# Mutations in a minibinder against a polyketide cyclase family protein

The target is a polyketide cyclase/dehydrase/lipid transport protein from Actinomycetes.

Target sequence: MTLNATPVIEEDALIDADAGQVWRLVADPQAMSRWSPQVLRTRVTTKGPVGVGTRMRNLNRDGLLLWPTHAQVVRFDPGVEFAIKIRENKAVWAYRVEPVSSGTSRLRIRREAPDGVSRVSLRLVRLFWRSVPRFESDLREGMKTTLARIKRECERTAHPRA

Starting binder sequence: SLLEYYAREMKKYGRLYAEKERQKREEREKMEEVAKKGSNYMSPEIQKYFNRIEELHAEQMKALEKFLDAAEAFLEEAKK

Folding the sequences together gives this model.
Amino acid sequence: MTLNATPVIEEDALIDADAGQVWRLVADPQAMSRWSPQVLRTRVTTKGPVGVGTRMRNLNRDGLLLWPTHAQVVRFDPGVEFAIKIRENKAVWAYRVEPVSSGTSRLRIRREAPDGVSRVSLRLVRLFWRSVPRFESDLREGMKTTLARIKRECERTAHPRA
Amino acid sequence: SLLEYYAREMKKYGRLYAEKERQKREEREKMEEVAKKGSNYMSPEIQKYFNRIEELHAEQMKALEKFLDAAEAFLEEAKK
């Protein structure tokens, strides 16, 4: 059994909305609780507009489990990409928007974990049944849920009552 | 026996882990009740709950470490 996680996990969705519309909805760190099934609350702790160096405190949930994390924006290319780094596990979450055709865009969510899984995670896997493939599957399902929620809202906004 | 000792240690720290998880949920519920009363989620009162949850989580992670230590020792001893 290998306990090393895939260093990069990526999911995408096609959204029937312009890239600008998609960007405006996703490029707000405080909105993560609307999209992510894991993020219960986010508090931005830096002043000023969102950009590289913006910091956030998150409270995360999975069922009855709660845990805090601290995040910082590490890349911010307006209209194209922003990425946040989680202090506790050093994972980088990137959100990239690209136009595909008139009125259609692609949103990609990418998770980079260059150092693999933590020592605590490895000990838990060895002792308790959770495998690296199951962990990755759970992450992918969360990413797909996030994409589906963003897609639904973007398309609702792009095609109101019409 | 060593097996019995390690089993008791696992039970002790497993219970502590669970108690800290319960306390975190309790603090979150209090935080949400304050937020319902119209408190700004950026307020010092809401911040106090974030801080308390972080403290409980740090204690919980220490309990998890001790639990894992005992569990690994139990398994090693059981191989004999």
């Amino acid at each position: 059994m290998t306990l090393n996680a895939t260093p990069v996990i990526e999911e995408d969705a096609l959204i029937d909305a312009d890239a600008g519309q998609v960007w405006r909805l996703v490029a707000d760190p405080q909105a993560m609780s609307r999209w992510s099934p894991q993020v219960l609350r986010t508090r931005v702790t830096t002043k000023g507009p969102v950009g590289v160096g913006t910091r956030m405190r998150n409270l995360n949930r999975d069922g009855l489990l709660l845990w805090p994390t601290h995040a910082q924006v590490v890349r911010f290319d307006p209209g194209v990409e922003f990425a946040i780094k989680i202090r506790e596990n050093k994972a980088v979450w990137a959100y990239r928007v690209e136009p595909v055709s008139s009125g259609t865009s692609r949103l990609r969510i990418r998770r980079e974990a260059p150092d693999g899984v933590s020592r605590v995670s490895l000990r838990l896997v060895r002792l308790f049944w959770r495998s690296v493939p199951r962990f990755e599957s759970d992450l992918r399902e969360g990413m797909k849920t996030t994409l589906a929620r963003i897609k639904r809202e973007c398309e609702r906004t792009a095609h109101p009552r019409a | 026996s060593l097996l019995e000792y390690y089993a008791r240690e696992m039970k002790k720290y497993g219970r502590l882990y669970a108690e800290k998880e319960r306390q975190k949920r309790e603090e979150r519920e209090k935080m949400e009740e304050v937020a319902k009363k119209g408190s700004n989620y950026m307020s010092p009162e809401i911040q106090k709950y974030f801080n308390r949850i972080e403290e409980l989580h740090a204690e919980q992670m220490k309990a998890l470490e001790k639990f894992l230590d005992a569990a690994e020792a139990f398994l090693e001893e059981a191989k004999k």

All structures and effects on binding here are computed, not measured, and reflect how a structure prediction model judges the interface.

## Tyrosine in place of Lys24

The binder's Lys24, in helix 1, rests against target Leu66 and hydrogen-bonds to its backbone. What does tyrosine do here?

Prediction: Computed affinity falls, and the starting design stays. The mutant cannot be placed reliably on the target, so its contacts are unknown. A rigid ring may fit poorly where the slender lysine reaches the backbone.

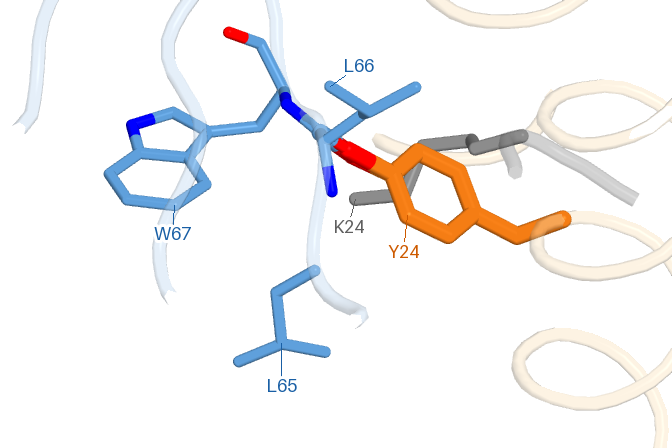
Tyrosine in place of binder Lys24, with the old side chain gray, the new one orange, and target Leu65, Leu66 and Trp67 blue. Each close-up shows one of several predicted models, with close polar atoms joined by dashes; the text counts only contacts that most of the models share.

## Arginine in place of Lys24

Can arginine, also positively charged, stand in for the same lysine against target Leu66?

Prediction: This mutant scores below the starting design and is dropped. Its binding geometry is uncertain, but charge alone seems insufficient: the broad tip of arginine may not suit the site.

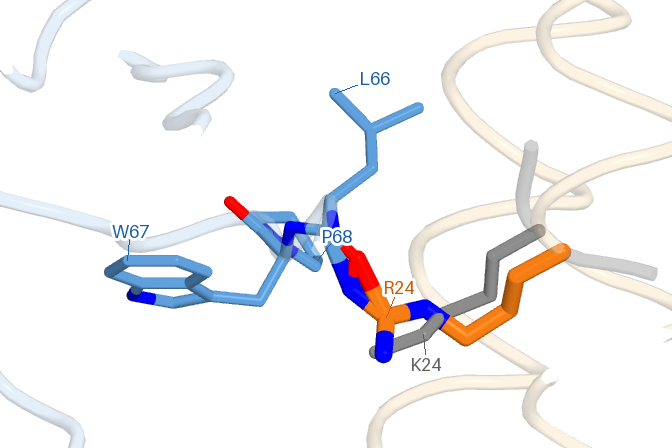
Arginine in place of binder Lys24, near target Leu66, Trp67 and Pro68.

## Histidine in place of Leu64

The binder's Leu64, in helix 2, only grazes target Val120. How does histidine fare there?

Prediction: The mutation is computed to be unfavorable, so leucine stays. No dependable arrangement of the complex emerges. Perhaps a polar ring is a poor neighbor for this hydrophobic part of the target.

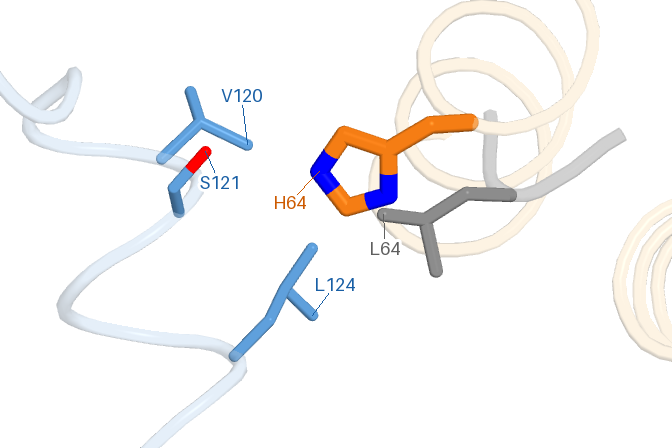
Histidine in place of binder Leu64, near target Val120, Ser121 and Leu124.

## Leucine in place of Gln47

Gln47, in binder helix 2, lies against target Arg43 and hydrogen-bonds to it. What follows from a nonpolar leucine?

Prediction: Modelled affinity is about the same, and the mutation is not kept. Leucine still leans on Arg43, which suggests that the hydrogen bond is dispensable if packing remains.

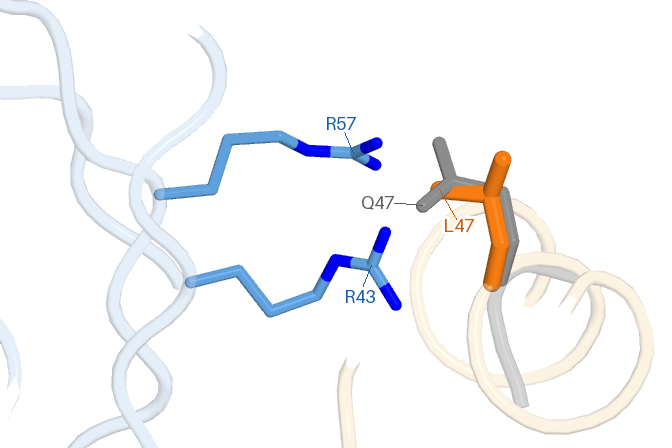
Leucine in place of binder Gln47, near target Arg43 and Arg57.

## Arginine in place of Met31 and tyrosine in place of Glu32

In binder helix 1, Met31 touches target Arg41, while Glu32 has no lasting target partner. What happens when they become arginine and tyrosine, respectively?

Prediction: The pair brings a predicted loss and is discarded. The mutant's placement is unreliable. Repulsion between the new arginine and target Arg41 is plausible, but neither mutation can be blamed individually.

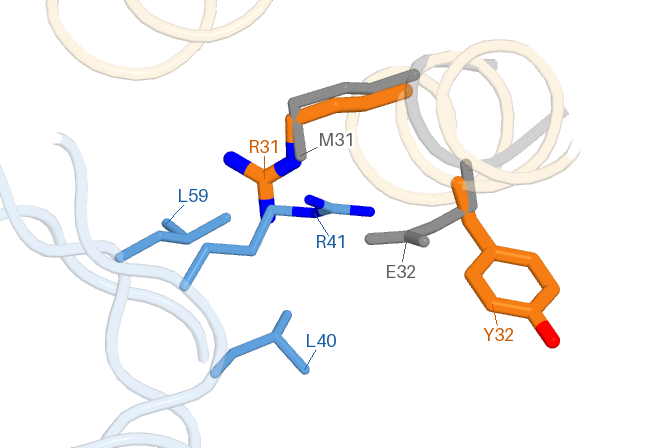
Arginine and tyrosine in place of binder Met31 and Glu32, overlaid on the earlier design's pose near target Leu40, Arg41 and Leu59.

## Glutamate in place of Tyr41

Tyr41, in the binder's loop, hydrogen-bonds to target Gln30. How does glutamate compare?

Prediction: Computed affinity rises, making this the best design so far. Binder Glu41 lies against target Arg41, forms a salt bridge with it, and makes a backbone hydrogen bond to target Arg43. A negative charge probably suits this arginine-rich strand.

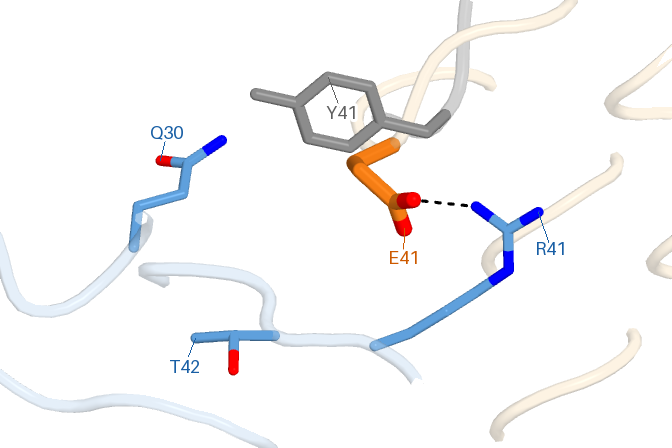
Glutamate in place of binder Tyr41, near target Gln30, Arg41 and Thr42.

## Lysine in place of Glu19

Glu19, in binder helix 1, makes no consistent contact with the target. With Glu41 carried forward, what does reversing the charge at position 19 do?

Prediction: The mutant scores about level with the best design so far and is set aside. Lysine also finds no regular partner, which likely explains the indifference.

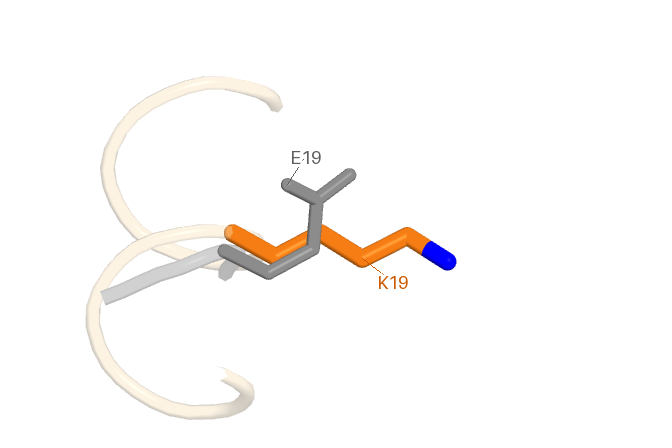
Lysine in place of binder Glu19, with no target residue close enough to draw.

## Tryptophan in place of Phe50

Phe50, in binder helix 2, sits against target Arg41, Arg57 and Leu59. What is the effect of a larger aromatic side chain?

Prediction: The mutation is computed to be favorable and is kept alongside Glu41. Trp50 retains those contacts and adds target Thr42, Arg43 and Asn58, so broader coverage of the strands is the likely reason.

Nearby, binder Met31 reaches target Leu59, and binder Met42 touches target Arg43. Binder Glu41 shifts its packing from target Arg41 to Arg43 and loses its backbone hydrogen bond.

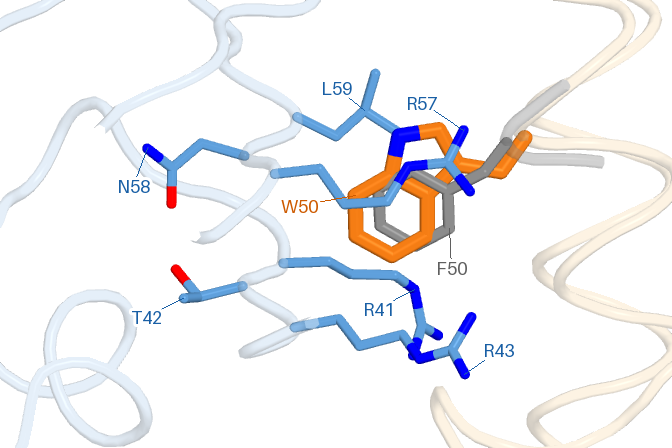
Tryptophan in place of binder Phe50, near target Arg41, Thr42, Arg43, Arg57, Asn58 and Leu59.

## Tryptophan in place of Glu72

Glu72, in binder helix 2, rests on target Arg123 and forms a salt bridge with it. How does tryptophan perform here?

Prediction: Modelled affinity hardly moves, so glutamate stays. Trp72 lies against target Arg123 and Arg126, possibly offsetting the lost salt bridge. Elsewhere, binder Glu41 trades its salt bridge for a hydrogen bond to target Gln30, and binder Phe67 leaves target Phe128.

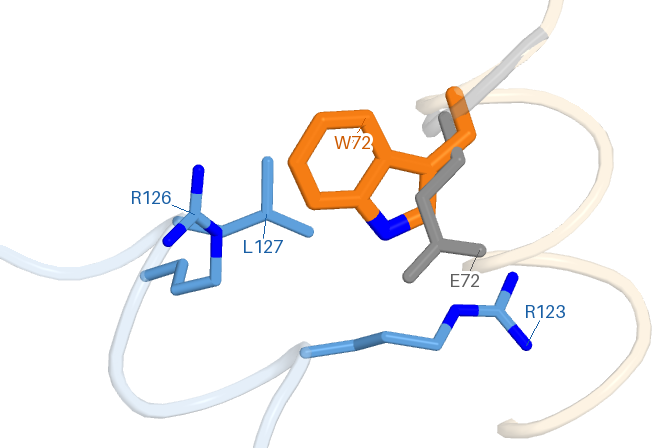
Tryptophan in place of binder Glu72, near target Arg123, Arg126 and Leu127.

## Valine in place of Ala35

Ala35, in binder helix 1, just brushes target Arg41. What does the bulkier valine change?

Prediction: The mutation is computed to be neutral and is not adopted. Valine makes fuller contact with target Arg41, while binder Gln47 loses a hydrogen bond to target Arg57. These changes may cancel.

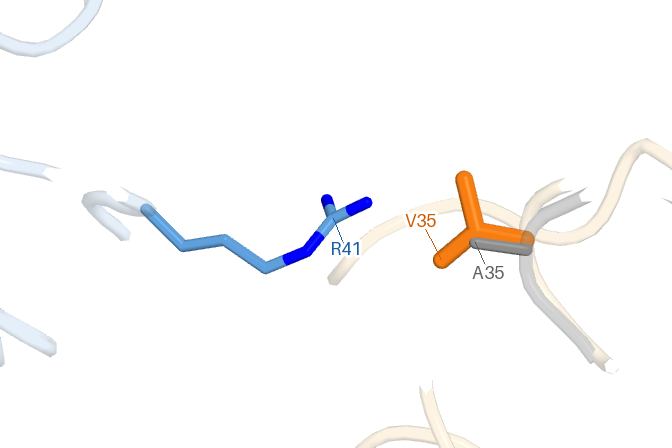
Valine in place of binder Ala35, near target Arg41.

## Arginine in place of Asn51

Asn51, in binder helix 2, hydrogen-bonds to target Arg57. What comes of putting arginine there?

Prediction: Computed affinity falls, and asparagine stays. Arg51 finds no stable target contact. Binder Met42 loses touch with target Arg43, and the hydrogen bonds from binder Gln47 and Glu54 to target Arg57 and His70, respectively, disappear. A long, positive side chain beside Arg57 probably unsettles this polar network.

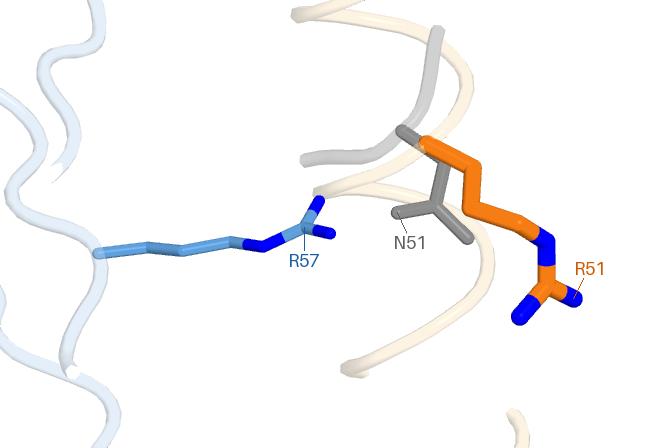
Arginine in place of binder Asn51, near target Arg57.

## Histidine in place of Glu21

Glu21, in binder helix 1, touches target Leu65 and hydrogen-bonds to the backbone of target Leu66. How does histidine compare?

Prediction: There is no clear predicted gain or loss, and the mutation is left out. His21 lies against target Leu64 and Leu65 without the hydrogen bond, suggesting that this bond contributes little. Binder Glu72 also stops packing against target Arg123.

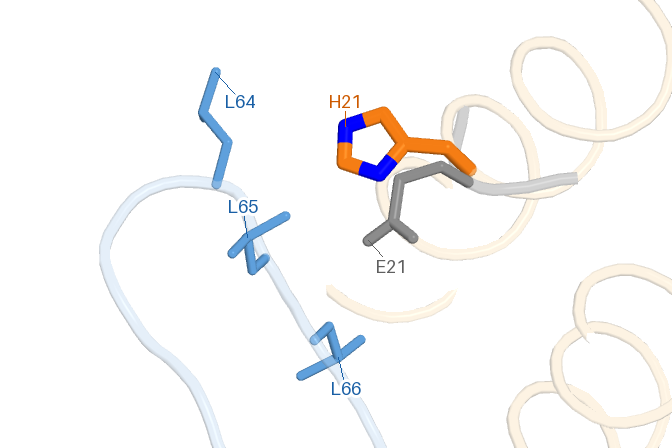
Histidine in place of binder Glu21, near target Leu64, Leu65 and Leu66.

## Arginine in place of Glu21

What if the same glutamate, with its contacts to target Leu65 and Leu66, becomes arginine?

Prediction: This mutant scores about the same as the best design so far, which stands. Arg21 has no persistent target contact, and binder Glu72 again loses its packing against target Arg123. Position 21 appears to carry little of the interface.

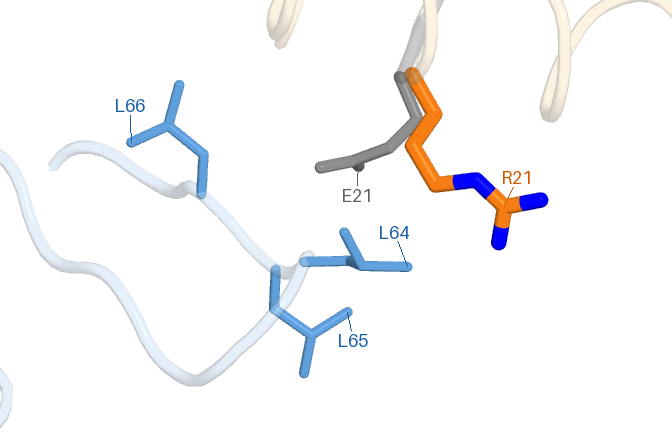
Arginine in place of binder Glu21, near target Leu64, Leu65 and Leu66.

## Phenylalanine in place of Lys24

Binder Lys24 still touches target Leu66 and hydrogen-bonds to its backbone. What does a wholly nonpolar ring do in this setting?

Prediction: Computed affinity falls sharply, and lysine is retained. Phe24 contacts target Leu59, Leu66 and Pro68, but its side chain cannot make the hydrogen bond. Binder Glu21 loses its contacts with target Leu65 and Leu66, and binder Arg28 leaves target Leu40, although binder Arg25 gains a hydrogen bond to the backbone of target Leu64.

Together with the tyrosine and arginine mutants, this suggests that the site needs a slim, flexible hydrogen-bond donor.

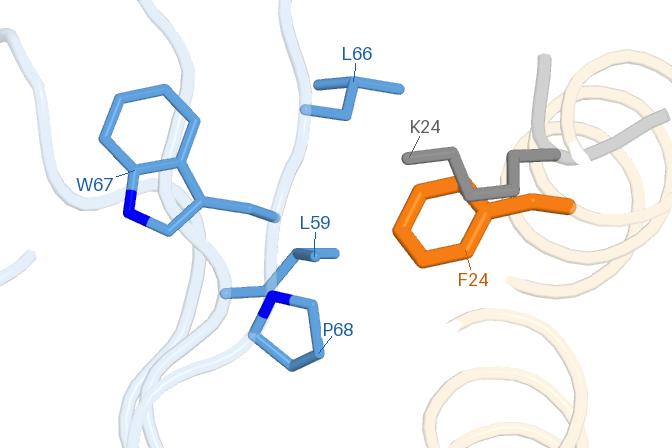
Phenylalanine in place of binder Lys24, near target Leu59, Leu66, Trp67 and Pro68.

## Leucine in place of Arg28 and isoleucine in place of Leu56

Arg28, in binder helix 1, lies against target Leu40 and Leu66, close to target Arg61. Leu56, in binder helix 2, has no regular target contact. How do leucine at 28 and isoleucine at 56 fare together?

Prediction: The pair scores above the best design so far, and both mutations are carried forward. Leu28 keeps the contacts with the target leucines, Ile56 stays out of steady contact, and binder Arg25 gains a hydrogen bond to the backbone of target Leu64. Relief of repulsion from Arg61 is a plausible cause, though neither mutation is tested alone.

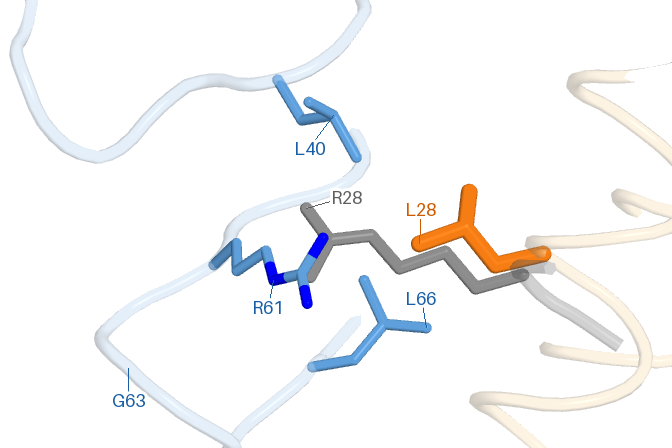
Leucine in place of binder Arg28, near target Leu40, Arg61, Gly63 and Leu66.

## Glutamine in place of Glu72

Binder Glu72 now forms a salt bridge with target Arg123 and touches target Leu127. What happens with the uncharged glutamine?

Prediction: Modelled affinity is essentially unchanged, and glutamate stays. Gln72 only skims those residues, while binder Leu68 gains contact with target Leu127. As with the tryptophan mutant here, the salt bridge looks dispensable, perhaps because binder Glu65 and Asp69 also pair with Arg123.

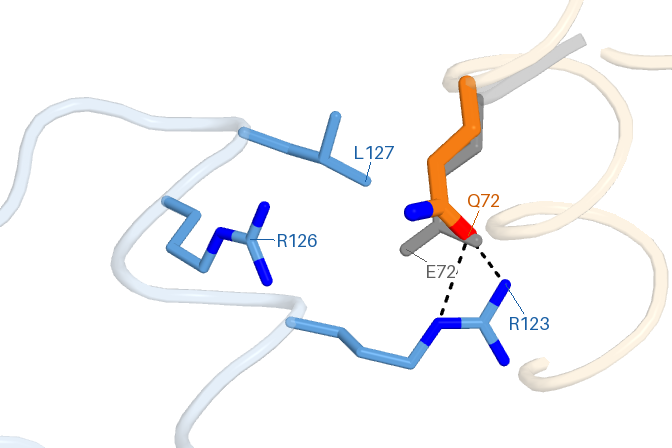
Glutamine in place of binder Glu72, near target Arg123, Arg126 and Leu127.

## What this target wants from a binder

The best design overall has leucine in place of Arg28, glutamate in place of Tyr41, tryptophan in place of Phe50 and isoleucine in place of Leu56. It scores far above the start, and its interface is predicted with confidence.

Final binder sequence: SLLEYYAREMKKYGRLYAEKERQKREELEKMEEVAKKGSNEMSPEIQKYWNRIEEIHAEQMKALEKFLDAAEAFLEEAKK

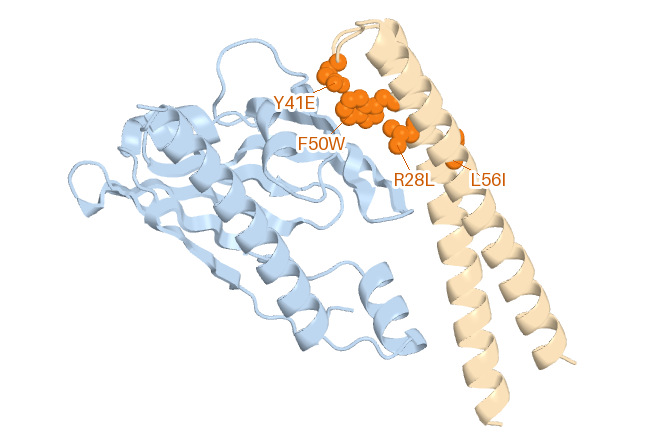
The whole final complex, with the target pale blue, the binder pale orange and side chains that differ from the start as orange spheres.

Against the target's arginine-rich strands, the predictions favor a broad aromatic side chain at binder position 50 and an acidic one at 41. They also favor keeping Asn51, which joins binder Glu54 in engaging target Arg57. Beside target Leu66, they favor lysine at binder position 24 and probably leucine at 28, though that leucine is assessed only together with Ile56.

On the target's helical surface, binder Phe67, Leu68, Ala71 and Leu75 cover target Leu124, Leu127 and Phe128, while binder Glu65 and Asp69 meet target Arg123. These modelled contacts suggest a need for hydrophobic packing bordered by acidic groups, but none of these binder positions is tested directly.

The predictions argue against aromatic rings or arginine at binder position 24, histidine at 64, arginine at 51, and the combination of Arg31 and Tyr32. Added positive charge near the target's arginines looks risky. Binder positions 19, 21, 35, 47 and 72 tolerate the mutations tried, so an extra contact alone is no assurance of a predicted gain.